Target, 6-carboxytetrahydropterin synthase from Clostridium: MECSYKFKFYINARHSVNLGGNQSDIHPHTWETVIYIAVKSQNYINFTKMEKMLEAYFHQYERKYLNDLKCFKESIPTMENIGRKIFVDISNVLESNNLILNSIEISENPTRTYIIKK

Starting binder, a nanobody (VHH): QVQLVESGGGLVQAGGSLRLSCAASGRDVEYFPTGWFRQAPGKEREFVAAINIFLGRTYYADSVKGRFTISRDNAKNTVYLQMNSLKPEDTAVYYCAASEDIAGTLKYPEDADYWGQGTQVTVSS

Folding the sequences together gives this model.
Amino acid sequence: MECSYKFKFYINARHSVNLGGNQSDIHPHTWETVIYIAVKSQNYINFTKMEKMLEAYFHQYERKYLNDLKCFKESIPTMENIGRKIFVDISNVLESNNLILNSIEISENPTRTYIIKK
Amino acid sequence: QVQLVESGGGLVQAGGSLRLSCAASGRDVEYFPTGWFRQAPGKEREFVAAINIFLGRTYYADSVKGRFTISRDNAKNTVYLQMNSLKPEDTAVYYCAASEDIAGTLKYPEDADYWGQGTQVTVSS
Repeated sequence: MECSYKFKFYINARHSVNLGGNQSDIHPHTWETVIYIAVKSQNYINFTKMEKMLEAYFHQYERKYLNDLKCFKESIPTMENIGRKIFVDISNVLESNNLILNSIEISENPTRTYIIKK
Repeated sequence: QVQLVESGGGLVQAGGSLRLSCAASGRDVEYFPTGWFRQAPGKEREFVAAINIFLGRTYYADSVKGRFTISRDNAKNTVYLQMNSLKPEDTAVYYCAASEDIAGTLKYPEDADYWGQGTQVTVSS
């Protein structure tokens, strides 16, 4: 039996994307992000440290114009590209035998969610 | 504002040891990728070691693996480089560096957003 935990964070930031070959105006979003972390053994988890790490991670985007961030120089910060960045980043941070990032979900609104699975 | 202050450099005989310290302010090193680079005269600045956030996974240049150890003291907000079995080719100015890419690994000089002033390490034969 494999146990997993769900974590939810919000990103309040601004971005511009390409619309028909032109960059859009700068506009804000609140992205809802959901993180699913599989846990092999409960005995080896400091949840307080993990939650603080996740809080620090998501805070780097807070109130930013994402297009100005170094990590988005070569990749326009669409919802999908933000989601892919989050998935790679959290996977790298969690790289261990005990903690596995199974999936993330990111959405701009309740109708459409982009999902990245391991 | 983020500041990085190196200390612990000096002159040492080949085979000897030194410990470098990087005292950070403005950010917690626990949530701030930190590492060491070095620059020998006439050469490009090169990666030495880095430590990631959270689990503190460490990375080393091949030339220093098994001899150097990077570590972190969160209470003192300080990162260390323990250098053992020093060789003359380790002679360089050592720089502490940190990255705004919180989940990244410092591998290249362009990954660093902050640099210390540097501390000279000289290894005599």

The site was a largely helical surface with a hydrophobic middle and charged edges. With each chain numbered sequentially, the binder's CDR1 placed Y31 against target K52, M53 and A56, and paired E30 with target K49. In CDR2, I53, F54 and L55 covered a patch including target M50, M53, V93, L94 and L99, while R57 paired with target E95. In CDR3, I102 and A103 rested on target Y57, and acidic residues reached target K85 and K70.

Every structure here was predicted, and every verdict on binding was computed from those structures, not measured. Each variant carried changes to the baseline, the best binder up to that point.

Variant 1 was L55→R/E100→P. Binder L55 had leaned on target L94, and E100, in CDR3, had grazed target Q60. Predicted affinity fell steeply, and no reliable placement emerged. A charge beside the hydrophobic patch or a proline constraining the loop could each have been responsible.

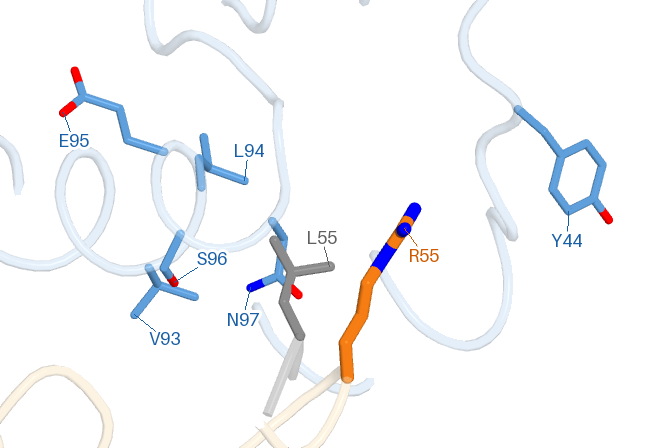
L55→R, with the old side chain in gray, the new one in orange, and target residues including V93, L94 and E95 in blue. These views use one predicted model apiece and draw its polar contacts as dashes; the discussion ignores those that don't recur across predictions.

Variant 2, Y31→Q/L55→R/A103→N, involved all three loops. Y31 had touched target K52, M53 and A56, L55 target L94, and A103 target Y57 and D89. It underperformed badly in silico and could not be placed with confidence. Making three packing residues more polar probably removed too much nonpolar surface.

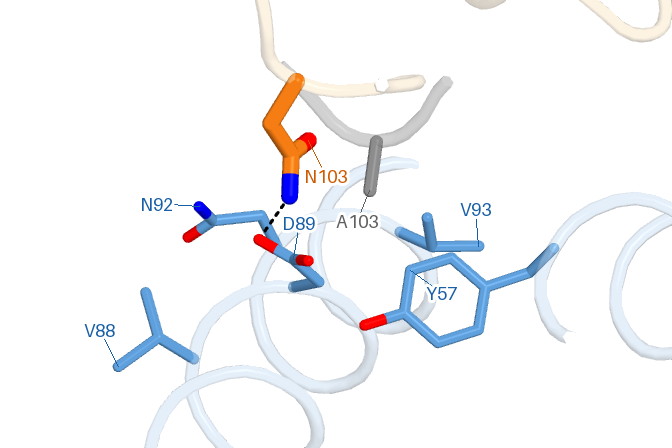
A103→N beside target Y57, D89, N92 and V93.

Variant 3 combined Y31→W/F54→W/D113→N. Y31 had lain along target K52, M53 and A56, F54 had covered the hydrophobic patch, and D113, in CDR3, had formed a salt bridge with target K70. Predicted affinity rose, and this became the baseline. Both tryptophans met target K49 and M53, with W31 also reaching target K52, and W54 target M50 and L99. N113 had no lasting partner, and binder I102 left target Q60. The broader rings may have outweighed those losses, though no change was tested alone.

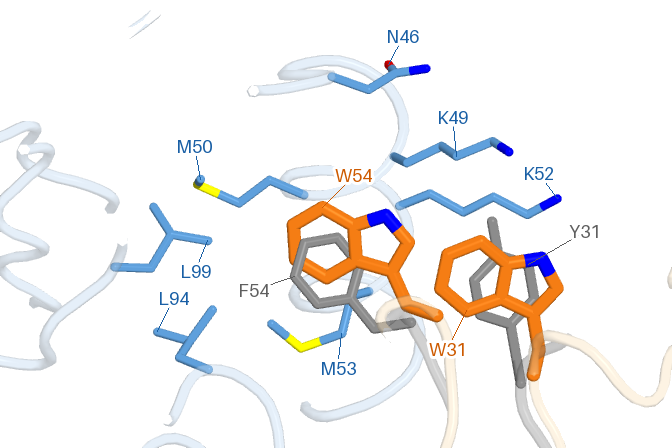
F54→W and Y31→W among target K49, M50, K52, M53 and L99.

In variant 4, N52→L/I102→V, the CDR2 asparagine had hydrogen-bonded to the backbone of target N92, and the isoleucine had contacted target A56 and Y57. Predicted affinity stayed about level, so the baseline was kept. L52 lay against target N92, while V102 only brushed target A56 and V93. New packing may have offset the lost hydrogen bond and the shorter side chain.

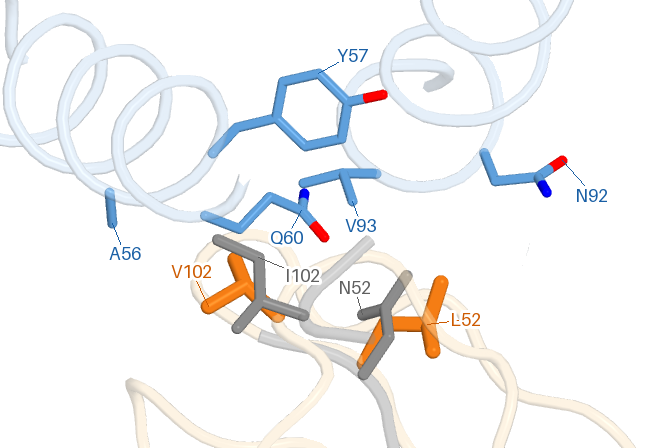
I102→V and N52→L with target A56, Y57, N92 and V93.

Variant 5 introduced W31→D/L55→W/R57→H, where the old residues had engaged target K49, K52 and M53, target L94, and target E95, respectively. It underperformed by a wide margin in silico, yielding no convincing complex. Despite the nearby lysines, aspartate was plausibly a poor substitute for a large ring, although crowding at binder position 55 could also have mattered.

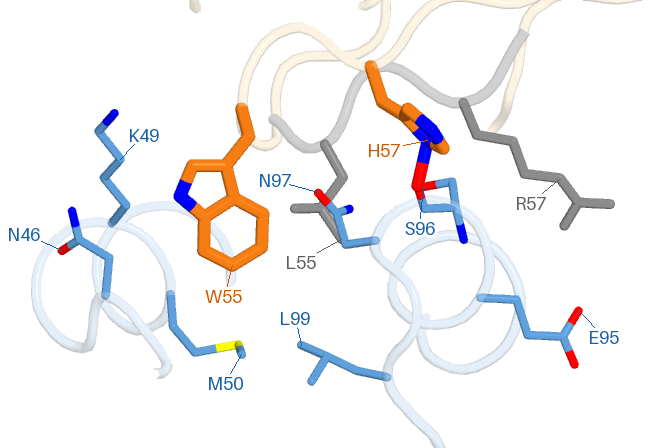
L55→W and R57→H near target K49, M50, E95 and L99.

W31→Q/R57→K made variant 6's counterpart in chemistry a separate question, addressed below; variant 6 itself was L55→I/A103→P. L55 had touched target L94, and A103 target Y57 and D89. It roughly matched the baseline in silico and was not carried forward. P103 kept alanine's partners, while I55 merely skimmed target S96. The binder shifted, bringing its R27 and D28 to target H59 as its E30 and W31 left target K49. These trades apparently balanced.

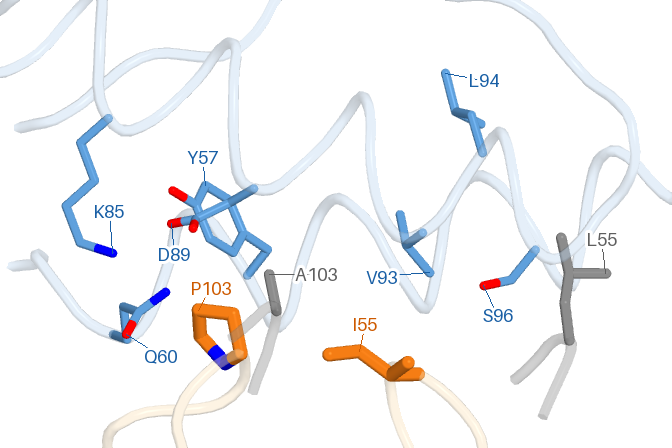
A103→P and L55→I with target Y57, D89, L94 and S96.

Variant 7, W31→Q/R57→K, replaced the ring lying on target K49, K52 and M53 and the arginine paired with target E95. Predicted affinity fell sharply, and the binder's position became uncertain. Since lysine preserved the charge, loss of the aromatic ring seemed the likelier cause.

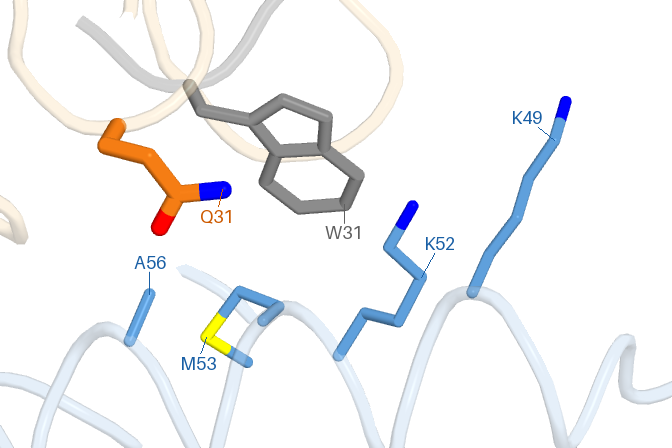
W31→Q alongside target K49, K52, M53 and A56.

Variant 8 was Y59→R/D101→E. Binder Y59, in CDR2, had lightly touched target N92, and D101, in CDR3, had sat near the like-charged target D89. The variant underperformed heavily in silico. R59 found no stable partner, and E101 only grazed target Q60, K70, C71 and K85. The binder moved, bringing W31 onto target A56 but separating E30 from target K49 and L55 from target L94. The longer acid may have fitted poorly at this edge.

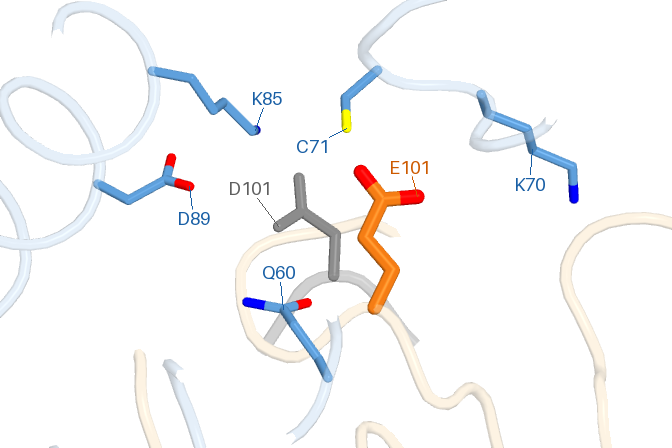
D101→E among target Q60, K70, C71, K85 and D89.

Variant 9, R57→L/Y59→R, altered the residues that had paired with target E95 and brushed target N92. It outperformed the baseline in silico and replaced it. Neither new side chain held the target, but the binder repositioned. Its D28 hydrogen-bonded to target H59, W54 bonded to the backbone of target M53, and W31 reached target A56, while CDR1 let go of target K49 and K52. The benefit therefore appeared indirect. Y59→R was evidently tolerable here, which cast more suspicion on D101→E in variant 8.

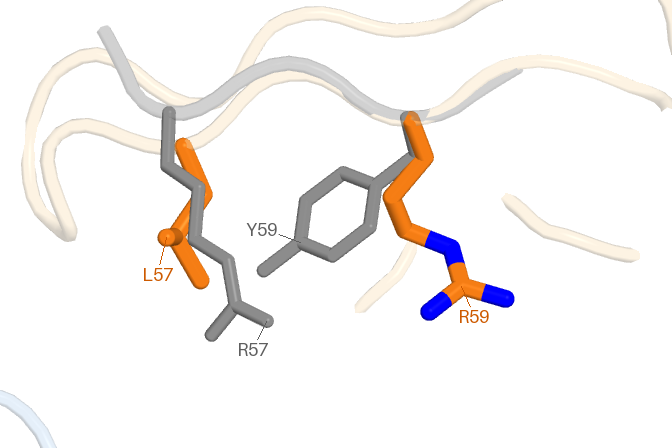
R57→L and Y59→R, with the old binder laid onto the new pose and no target residue near enough to draw.

In variant 10, W31→I/E100→I, the tryptophan had rested on target M53 and A56, and the glutamate had just reached target Q60. A large fall in predicted affinity followed, with no dependable bound arrangement. Hydrophobicity alone may not have replaced a flat ring, but removing the acid was another possible cause.

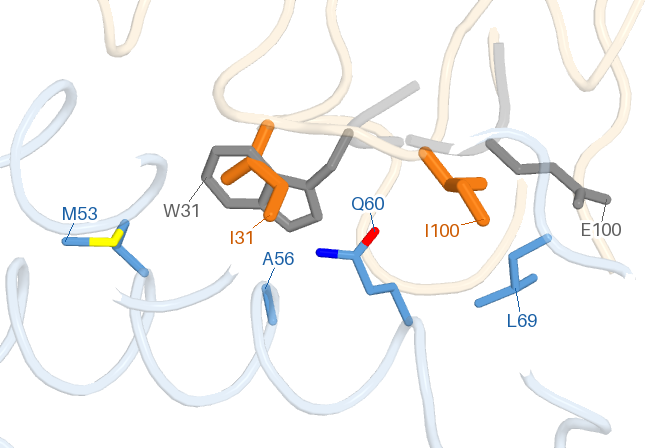
W31→I and E100→I with target M53, A56, Q60 and L69.

Variant 11 carried I102→K/A112→S in CDR3. I102 had packed against target A56 and Y57, its backbone bonded to target Q60, while A112 had grazed target K70. It greatly underperformed in silico. K102 retained only target A56, although backbone hydrogen bonds appeared between S112 and target K70 and between L55 and target S96. A flexible, charged lysine probably suited the target's tyrosine less well than isoleucine had.

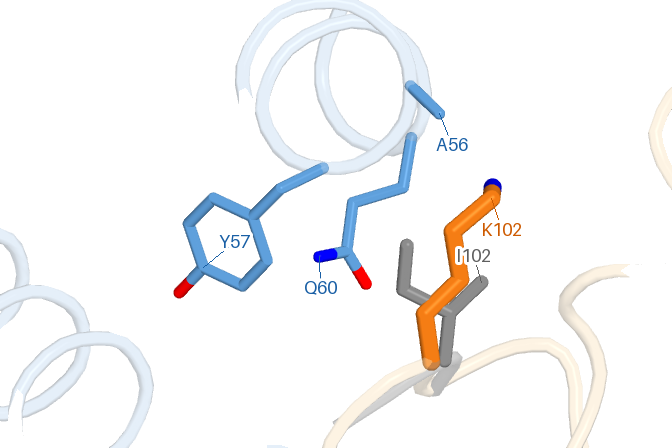
I102→K facing target A56, Y57 and Q60.

Variant 12 was L55→S/D101→E. By then L55 lay on target N92 and V93, and D101 formed a salt bridge with target K85, still close to target D89. Predicted affinity fell far below the baseline. In a shifted pose, S55 lacked a partner, E101 bonded to the backbone of target C71 instead, and W54 lost its bond to target M53 and its contact with target I90. Both the smaller polar residue and the redirected acid likely contributed.

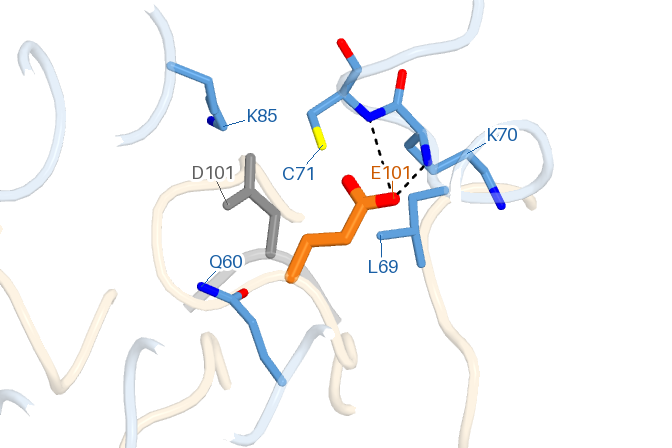
D101→E near target K70, C71 and K85.

Variant 13, F32→H/L57→R, changed a CDR1 residue and restored the original CDR2 arginine. Neither outgoing residue had touched the target consistently. Predicted affinity rose, making this the baseline. The replacements made no lasting contact either, so the contacts did not explain the gain. It did suggest that leucine at binder position 57 had not been essential.

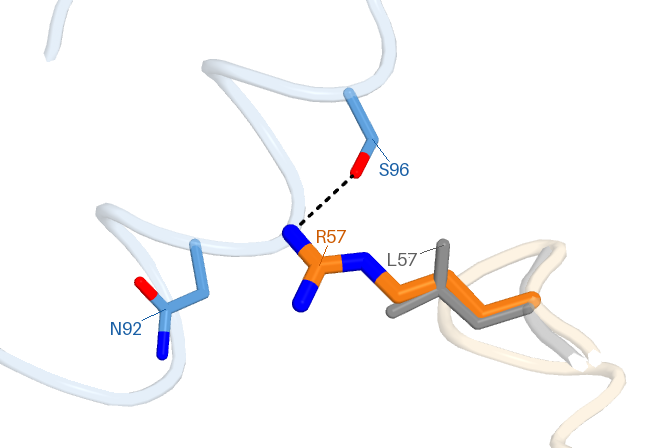
L57→R with target N92 and S96.

Variant 14, G56→S/G104→S/T105→S, put serine at CDR2 and CDR3 positions that had no regular target partners. Predicted affinity was essentially unchanged, and the baseline stood. The serines stayed unengaged, perhaps explaining their small effect, although binder L55 gained a backbone hydrogen bond with target S96 and binder I102 met target A56.

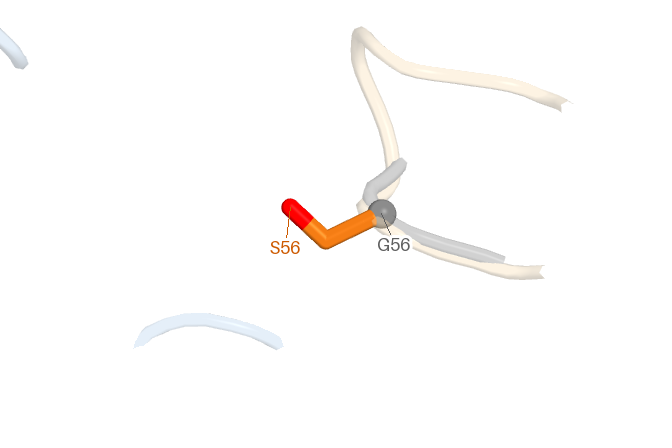
G56→S, with no target residue within drawing distance.

Variant 15 was D28→Y/E100→K. D28, in CDR1, had hydrogen-bonded to target H59, and E100 had skimmed target Q60 and L69. In silico it underperformed severely. Y28 spread over target E55, A56 and H59, but K100 sat near the like-charged target K64. Binder D111 gained a salt bridge with target K70, yet D101 lost its own with target K85, W54 its bond to target M53, and L55 its contact with target N92. Repulsion or the bulkier ring may have unsettled the interface.

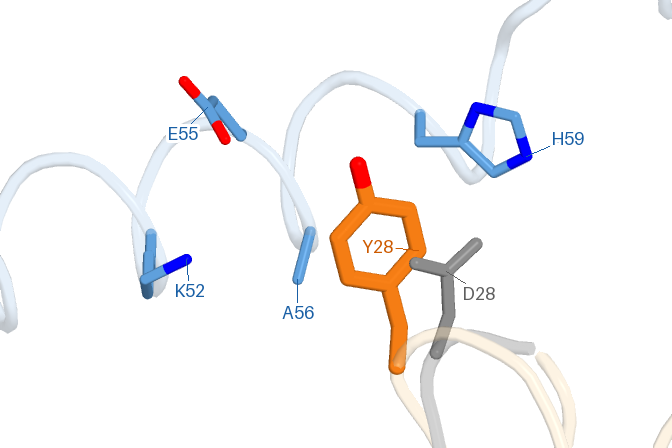
D28→Y by target K52, E55, A56 and H59, with the old binder laid onto the new pose.

The best design overall was variant 13, whose predicted affinity stood far above the start and whose interface was modelled with confidence. Its net changes were Y31→W/F32→H/F54→W/Y59→R/D113→N.

Final sequence: QVQLVESGGGLVQAGGSLRLSCAASGRDVEWHPTGWFRQAPGKEREFVAAINIWLGRTRYADSVKGRFTISRDNAKNTVYLQMNSLKPEDTAVYYCAASEDIAGTLKYPEDANYWGQGTQVTVSS

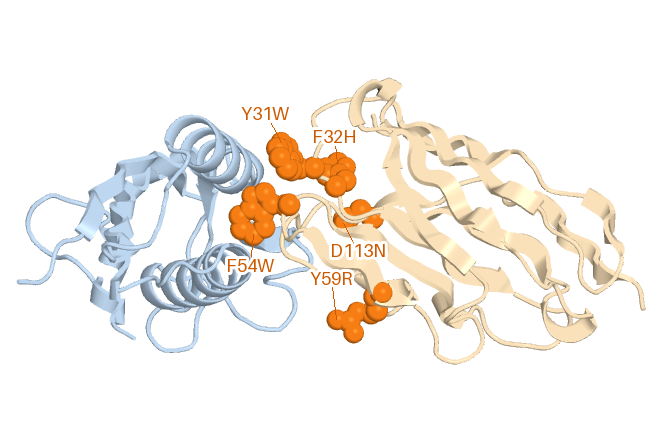
The final complex, with the target pale blue, the binder pale orange, and side chains differing from the start as orange spheres.

The predictions favored an aromatic and aliphatic core. Binder W54 lay among target M53, Y57, D89, I90 and V93 and bonded to the M53 backbone, while binder W31 covered target A56. Around them, nonpolar side chains suited binder positions 55 (on target N92 and V93), 102 (on target Y57 and Q60) and, if compact, 103 (on target D89). At the rim, the models favored short acids, with binder D28 facing target H59 and D101 facing target K85, while binder N113 and the E110 backbone met target K70.

The predictions argued against losing the ring at binder position 31, placing charged or polar residues at 55, 102 or 103, lengthening D101, or replacing E100 with proline, isoleucine or lysine. Because changes always came in groups, each of these preferences remained an inference.